Side-chain substitutions in a minibinder against a DUF4913 protein

The target is a DUF4913 domain-containing protein from Luteipulveratus halotolerans, and the sequence used may be just one domain of it.

Target sequence: MLRTQESGTELAPDGRLLRFGSVEEFVTDFVLPVWGHDRSNREIRWCLQWWEHPGAQVRLEVLWAAFEHMRLEPAPAMDVWFRDHLVPAMDWLTREAGPFHGCSQTLHKDPQAWSAEPAPGDYFETFPSENEQLRSAAAEGA

The starting design is a 66-residue minibinder: SDYDELFEKYGDEFKEIYEAGQELAKKVKDKEDLKKIFSTVSEKADEYGFTFDDAFLIILMLFNPQ

Here is the predicted structure of the unmutated complex.
Amino acid sequence: MLRTQESGTELAPDGRLLRFGSVEEFVTDFVLPVWGHDRSNREIRWCLQWWEHPGAQVRLEVLWAAFEHMRLEPAPAMDVWFRDHLVPAMDWLTREAGPFHGCSQTLHKDPQAWSAEPAPGDYFETFPSENEQLRSAAAEGA
Amino acid sequence: SDYDELFEKYGDEFKEIYEAGQELAKKVKDKEDLKKIFSTVSEKADEYGFTFDDAFLIILMLFNPQ
């Protein structure tokens, strides 16, 4: 299935045009020119293949979605979006220990999946859930 | 051009914001410098009645020369 966004229609259900037609356009035409200016050699971790990092892709998709929503508000919302969305997202993404920690401007390294041991038997109480119903529906359709 | 379009629409108010932004953009080294640019443009844009999109276009012009 698709990432956090199915299409541009999901971002603009009223049919208005998006400013950026994809998260890639948003990253390439805005994020990199603005955030990366004169800072590429310092404490910034970035990856040329950022889309190969699922956590980074999702974070940037959410950032782009917030932009496309908030740009419908008056001009002060631009600074609010920058302060509350862009700065925290990029601080998280570009930290040395962040999602790009094994990468550089010229080298992509696939992120390692985390794992966990199962908890003992009935350690966690479970409740009815949509995921359980979806699994049941998929099994019946098979 | 984007400059000509914004100047026709807002006149000297656009020029004032853009020139202030250019001076700040020359000195950008970290996110605190970026914060100052965004707050300066946003505050003046609100004062002069710019839309979000037109204020954002100024930001793009400062970092994406065409």
């Amino acid at each position: 299935m698709l990432r956090t966004q199915e299409s541009g229609t999901e971002l603009a259900p009223d049919g208005r045009l998006l400013r950026f037609g994809s998260v890639e356009e948003f990253v390439t035409d805005f994020v990199l020119p603005v955030w990366g200016h004169d800072r590429s050699n310092r404490e910034i971790r970035w990856c040329l293949q950022w889309w190969e990092h699922p956590g980074a892709q999702v974070r940037l998709e959410v950032l782009w979605a917030a932009f496309e929503h908030m740009r419908l508000e008056p001009a002060p919302a631009m600074d609010v979006w920058f302060r509350d969305h862009l700065v925290p997202a990029m601080d998280w993404l570009t930290r040395e220990a962040g999602p790009f920690h094994g990468c550089s401007q010229t080298l992509h390294k696939d992120p390692q999946a985390w794992s966990a041991e199962p908890a003992p038997g009935d350690y966690f109480e479970t409740f009815p859930s949509e995921n359980e119903q979806l699994r049941s529906a998929a099994a019946e359709g098979a | 051009s984007d400059y000509d379009e914004l100047f026709e629409k807002y006149g000297d108010e656009f020029k004032e914001i853009y020139e202030a932004g250019q001076e700040l953009a020359k000195k950008v080294k970290d996110k605190e410098d970026l914060k100052k640019i965004f707050s300066t443009v946003s505050e003046k844009a609100d004062e002069y009645g710019f839309t979000f999109d037109d204020a954002f276009l100024i930001i793009l012009m400062l970092f994406n020369p065409q």

The site on the target is largely helical. It includes the nonpolar residues F30, V34, W35, F67, M78 and F82, the charged residues R19, R71, D79 and D91, and a loop from L72 to P74. Every structure and binding outcome here comes from computation, with nothing measured. Each mutant carries one substitution in the binder and is compared with the reference, the best design up to that point.

1. F to Y at position 52. In the binder's fourth helix, F52 rests against target F67, M70, R71, A77 and M78. The mutant is predicted to bind much more weakly. Tyrosine keeps those contacts and adds target P74 and A75, while binder F63 loses target H37. The hydroxyl probably fits poorly in these mostly nonpolar surroundings, where it finds no hydrogen bond.

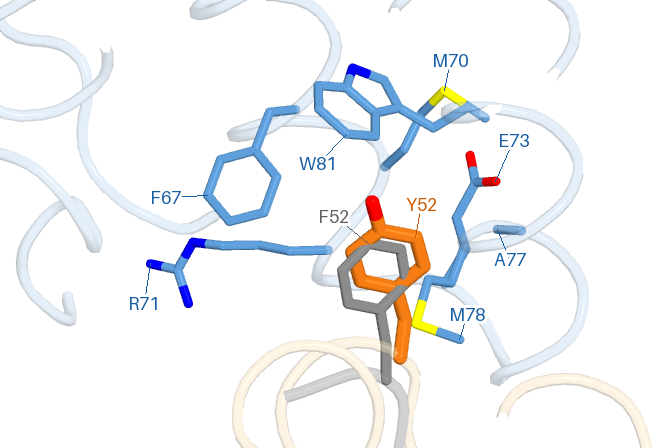
F to Y at position 52 with target F67, M70, R71 and M78, showing the old side chain in gray, the new in orange and target residues in blue. Throughout, dashed lines are the polar contacts of just the one model drawn; the discussion ignores those that don't recur across predictions.

2. D to T at position 30. This loop aspartate has no lasting contact with the target. By the score, the mutant is inferior. Threonine makes no lasting contact either, so the interface offers no explanation.

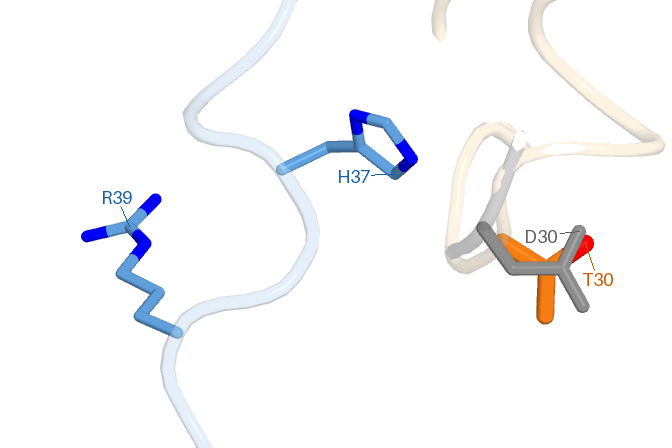
D to T at position 30, with target H37 and R39.

3. K to R at position 29. The lysine, in the same loop, only grazes target D38. Predicted binding is essentially unchanged, and the reference stays. Arginine brushes target H37 and D38, and binder F63 loses target H37. Neither basic side chain forms a salt bridge, which may be why the choice matters little.

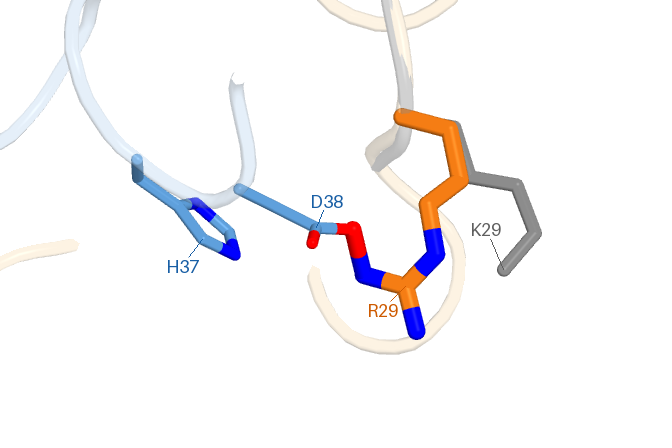
K to R at position 29, with target H37 and D38.

4. F to L at position 50. F50 lies in the loop before the fourth helix and makes only glancing contact with target A75. The substitution is expected to help, and the mutant becomes the reference. Leucine touches A75 just as lightly, but binder S39 gains a backbone hydrogen bond to target D79, while binder F63 loses target H37. The benefit may be indirect, with a smaller side chain letting the nearby backbone settle.

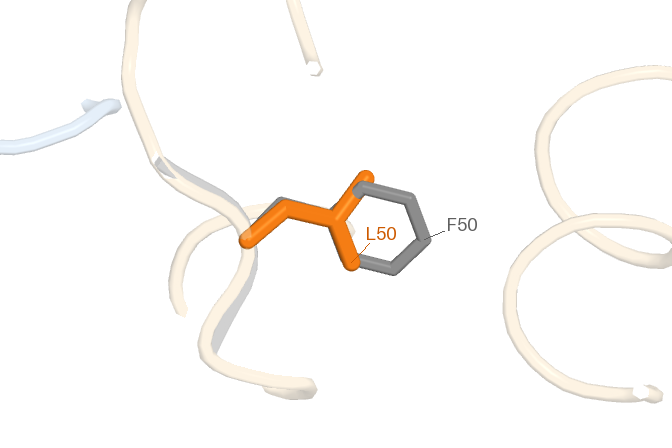
F to L at position 50, with no target residue near enough to draw.

5. F to L at position 63. Late in the fourth helix, F63 leans on target V34. Weaker binding is predicted. Leucine still reaches V34, but binder F56 loses target M78, suggesting that the larger ring supports packing elsewhere along the helix.

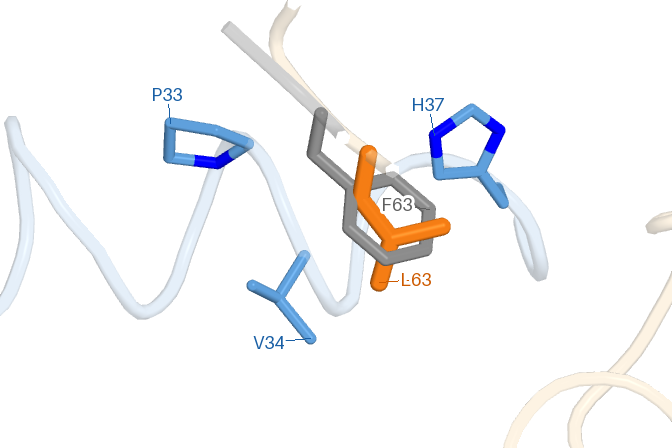
F to L at position 63, with target P33, V34 and H37.

6. K to R at position 31. K31, in the third helix, lies against target W35 and D91 and forms a salt bridge with D91. The mutant is far inferior by the score. Arginine retains the salt bridge and the W35 contact, losing only the close packing on D91. Its broader tip may fit this reference poorly, but so small a change hardly explains so large a drop.

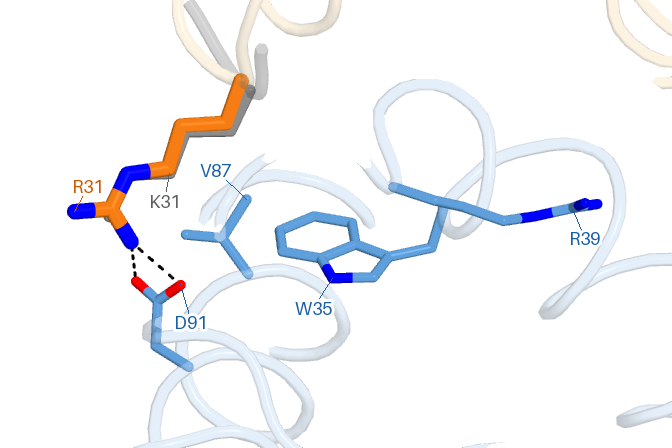
K to R at position 31, with target W35, V87 and D91.

7. K to E at position 35. One helical turn along, K35 contacts target F82 and V87. This mutant is predicted to bind more tightly and takes over as the reference, carrying L50 with it. Glutamate keeps F82 and gives up V87. A negative charge may suit the neighborhood of target R83, although no salt bridge appears.

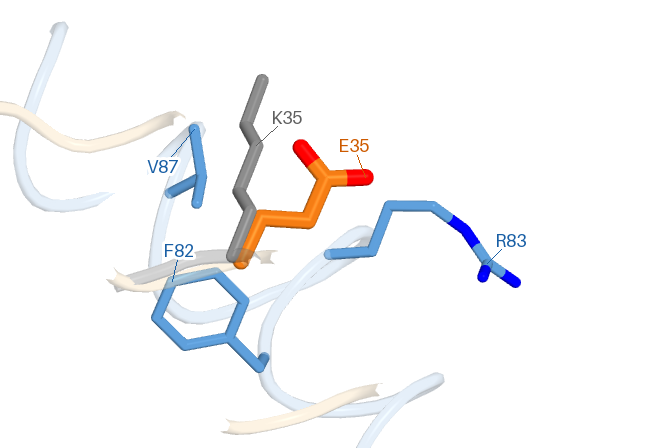
K to E at position 35, with target F82, R83 and V87.

8. E to D at position 35. The newly adopted glutamate touches target F82. The score is about level, so E35 remains. Aspartate holds the F82 contact while bringing its charge close to that of target D79. Either acid seems acceptable, despite the possible repulsion.

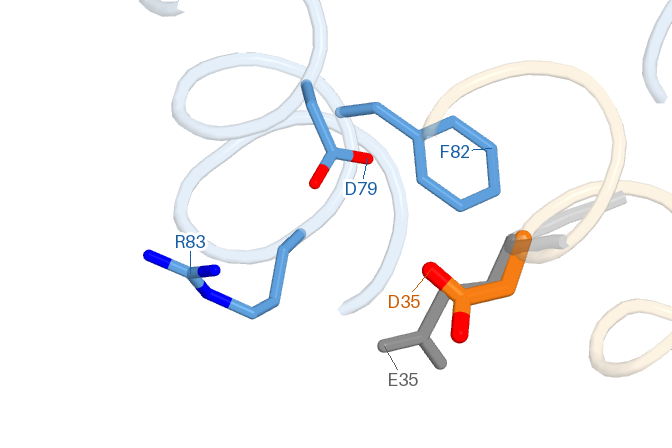
E to D at position 35, with target D79, F82 and R83.

9. E to P at position 35. The residue replaced is again the glutamate beside target F82. This substitution is expected to hurt. Proline also contacts F82, and binder D30 now approaches the like-charged target D38. Proline removes the acid and cannot donate a helical backbone hydrogen bond, and either could account for the loss.

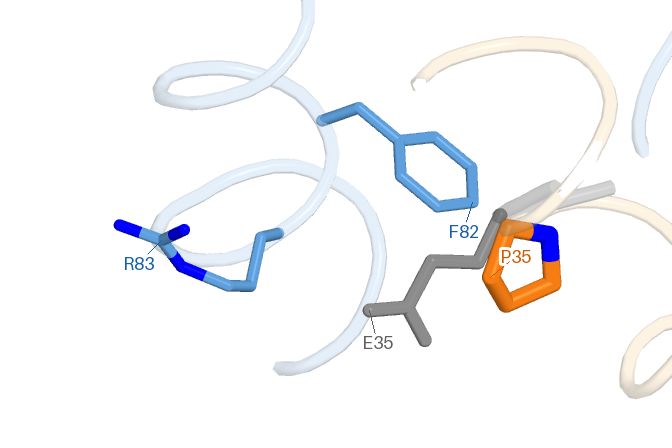
E to P at position 35, with target F82 and R83.

10. D to Y at position 30. In the current reference, D30 skims target R39. The mutant is predicted to bind about equally well and is not adopted. Tyrosine settles against target S40, while binder L34 loses target V34, perhaps an even trade. Since tyrosine is tolerated, loss of charge alone is unlikely to explain the earlier threonine result.

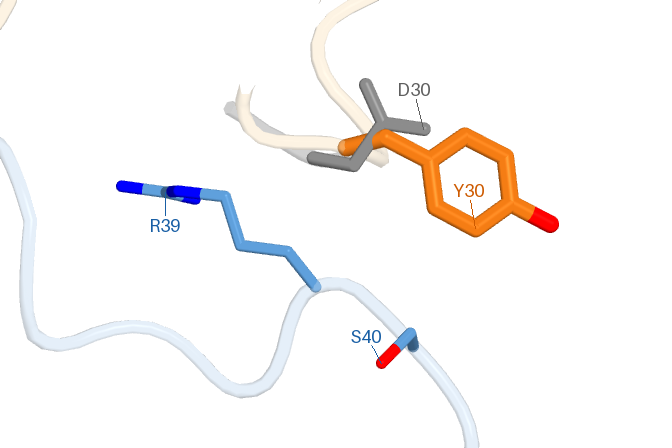
D to Y at position 30, with target R39 and S40.

11. F to R at position 38. From the third helix, F38 reaches target F30, V34, M78 and F82. Predicted binding is far weaker. The complex cannot be modelled with confidence, so the new contacts are unknown. Burying a charge among four nonpolar side chains is the likely problem.

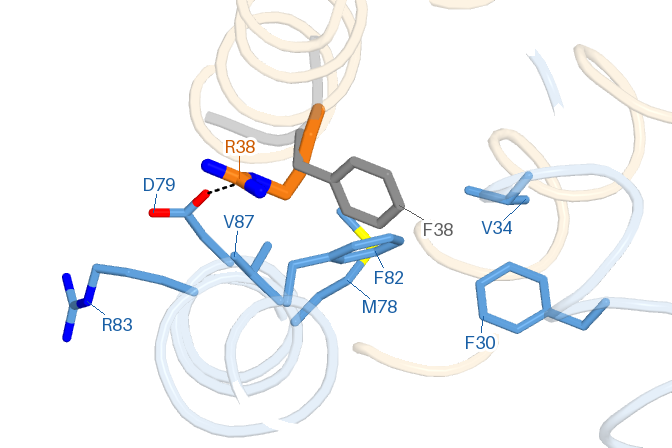
F to R at position 38, with target F30, V34, M78 and F82.

12. F to Y at position 38. The same phenylalanine, with its four nonpolar partners, receives a hydroxyl. The change is expected to hurt greatly. Tyrosine hydrogen-bonds to the backbone of target V34 and contacts F82 and L86, but no longer packs against F30, V34 or M78. Binder L34 and E35 both lose target F82 as the nearby contacts rearrange. One hydrogen bond apparently cannot repay the disrupted packing.

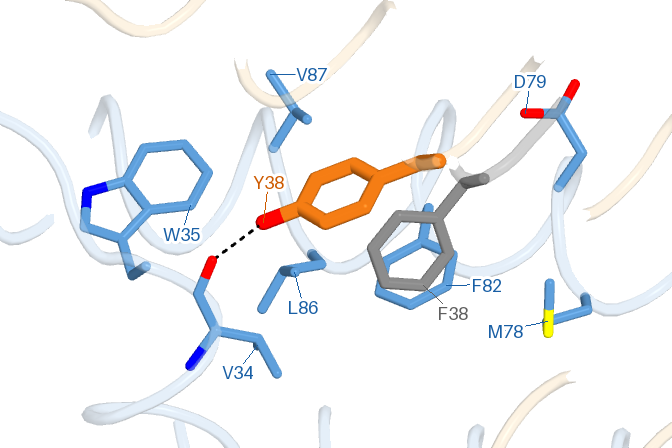
F to Y at position 38, with target V34, M78, F82 and L86.

13. K to W at position 29. The loop lysine now has a faint contact with target R39. The mutant is neither superior nor inferior by the score, and K29 stays. Tryptophan lies against R39, but binder L34 loses target V34 and binder S42 loses its packing on target D79. A gain at the rim may simply be offset further in.

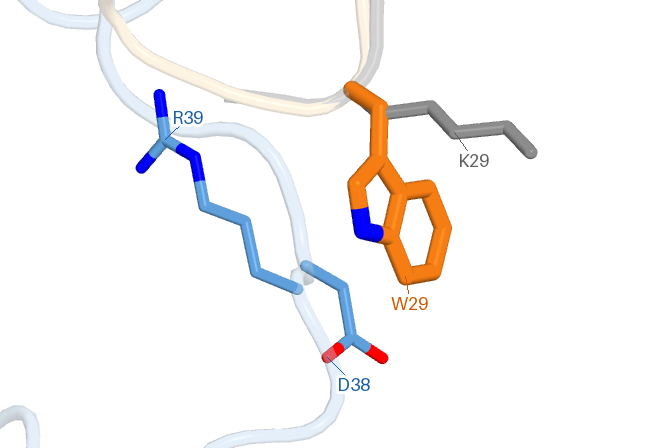
K to W at position 29, with target D38 and R39.

14. F to R at position 56. F56, in the fourth helix, is surrounded by target R19, F20, F30, F67 and M78. The mutant is predicted to bind far more weakly. No reliable bound arrangement emerges. Arginine would presumably put a charge in an aromatic pocket, next to the already positive R19.

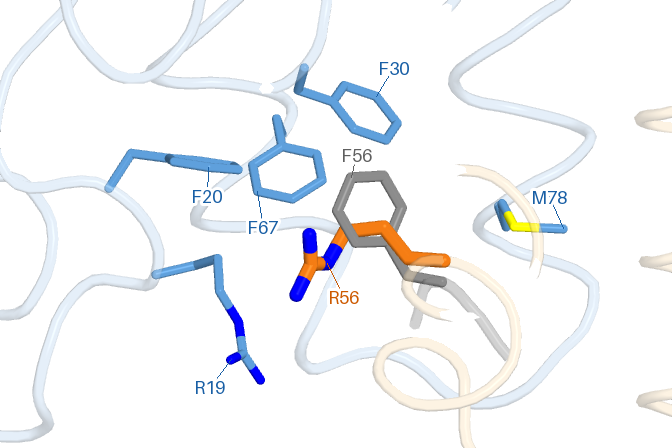
F to R at position 56, with target R19, F20, F30, F67 and M78.

15. L to K at position 34. This leucine in the third helix nestles against target V34, W35 and F82. The score marks the mutant as inferior. Lysine keeps F82 and trades the other two contacts for hydrogen bonds to their backbones. Binder D53 gains a salt bridge with target R16, and binder E35 nears the like-charged target D79. The new polar bonds seem worth less than the lost hydrophobic packing.

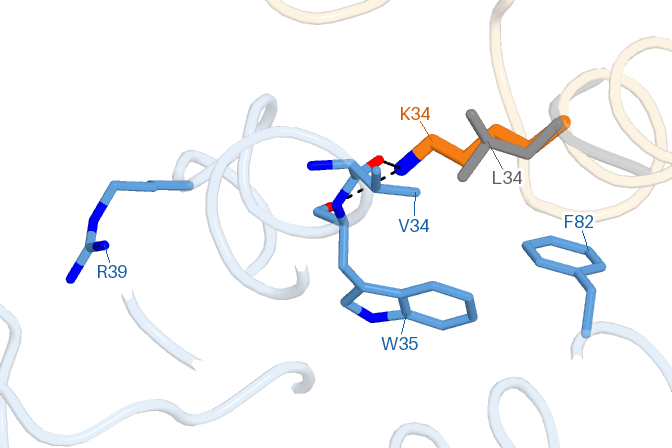
L to K at position 34, with target V34, W35 and F82.

16. A to K at position 55. The methyl group of A55, in the fourth helix, meets target M78. The substitution is expected to hurt badly. The modelled placement of the binder becomes uncertain, probably because a long, charged side chain cannot fit where alanine sits.

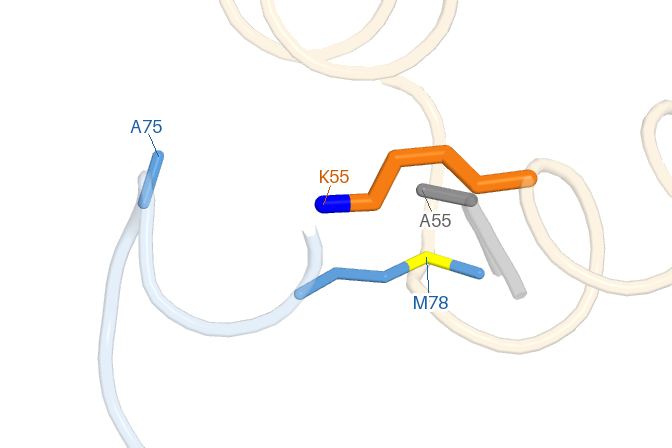
A to K at position 55, with target A75 and M78.

17. T to I at position 51. Just before the fourth helix, T51 makes marginal contact with target A75. Tighter binding is predicted, and I51 joins E35 and L50 in a new reference. Isoleucine packs along target L72, E73 and P74. Two backbone-to-backbone hydrogen bonds form, from binder L50 to target A75 and from binder F52 to target E73. Binder S42 moves its hydrogen bond from the backbone of target D79 to that of A75, binder S39 loses its bond to D79, and binder F56 leaves target R19. The larger nonpolar side chain likely seats the two loops together so that their backbones can pair.

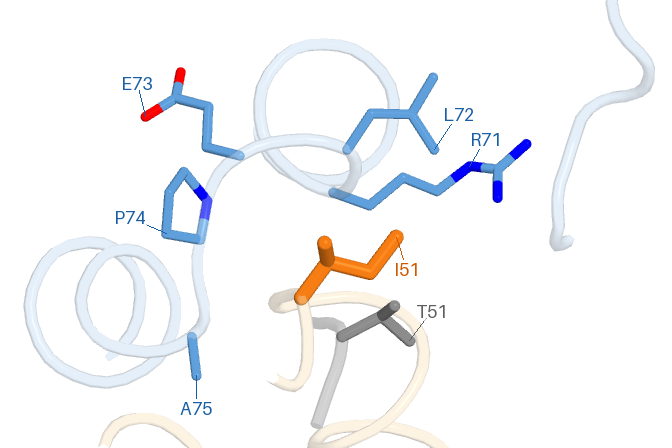
T to I at position 51, with target L72, E73, P74 and A75.

18. K to R at position 31. The substitution recurs in a reference that has since acquired E35 and I51, where K31 touches target W35 and forms a salt bridge with D91. This time the predicted effect is neutral, and lysine is retained. Arginine preserves both interactions and adds target V87. The contrast with mutant 6 suggests that a substitution's effect depends on the rest of the design.

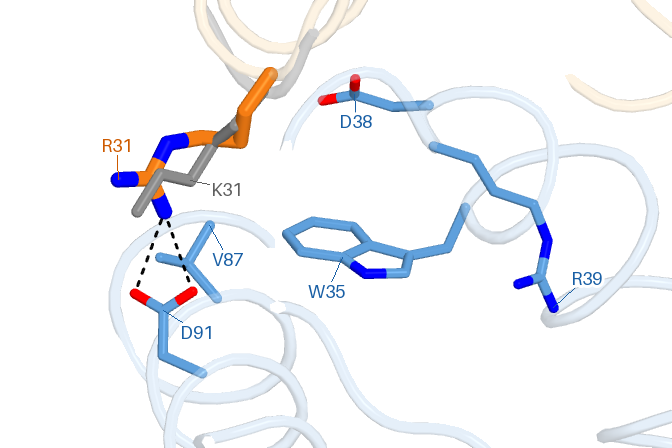
K to R at position 31, with target W35, V87 and D91.

19. A to G at position 55. Alanine still sits against target M78. The mutant is predicted to bind more weakly. Glycine scarcely reaches M78, and although binder S42 picks up that contact, binder F56 loses target M78 and W81. Removing the methyl probably leaves a gap and loosens the helix. Together with the lysine result, this points to a space suited to a small nonpolar group.

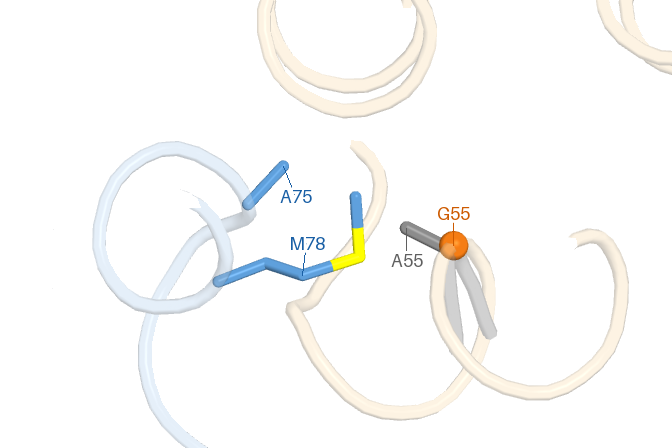
A to G at position 55, with target A75 and M78.

The best design is mutant 17, which combines F to L at position 50, K to E at position 35 and T to I at position 51. It is far superior to the start by the score, and its interface is modelled with confidence.

Final sequence: SDYDELFEKYGDEFKEIYEAGQELAKKVKDKEDLEKIFSTVSEKADEYGLIFDDAFLIILMLFNPQ

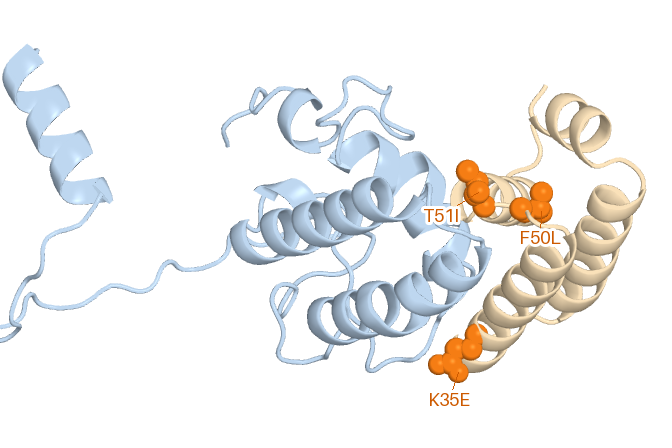
The final complex, with the target in pale blue, the binder in pale orange and the side chains that differ from the start as orange spheres.

For this target, the predictions favor a hydrophobic core of binder F38, F52 and F56, all converging on target M78, with alanine fitting closely at position 55. Binder L34 and F63 extend that surface over target V34. Binder V41, I59 and L60 also line it, but are untested.

At the edges, the predictions favor leucine at position 50 and isoleucine at 51, where the binder's backbone pairs with the target's, and an acid at 35. A basic residue at 31 pairs with target D91, with lysine the more consistent choice, and the untested binder D53 pairs with target R19 and R71. Position 29 tolerates both alternatives tried, while position 30 is harder to read.

The changes expected to hurt most are a charge at position 38, 55 or 56 and a hydroxyl on the ring at 38 or 52. Lysine at 34, proline at 35, glycine at 55 and leucine at 63 are also disfavored. An added contact or hydrogen bond is not expected to help when it comes at the expense of the nonpolar core.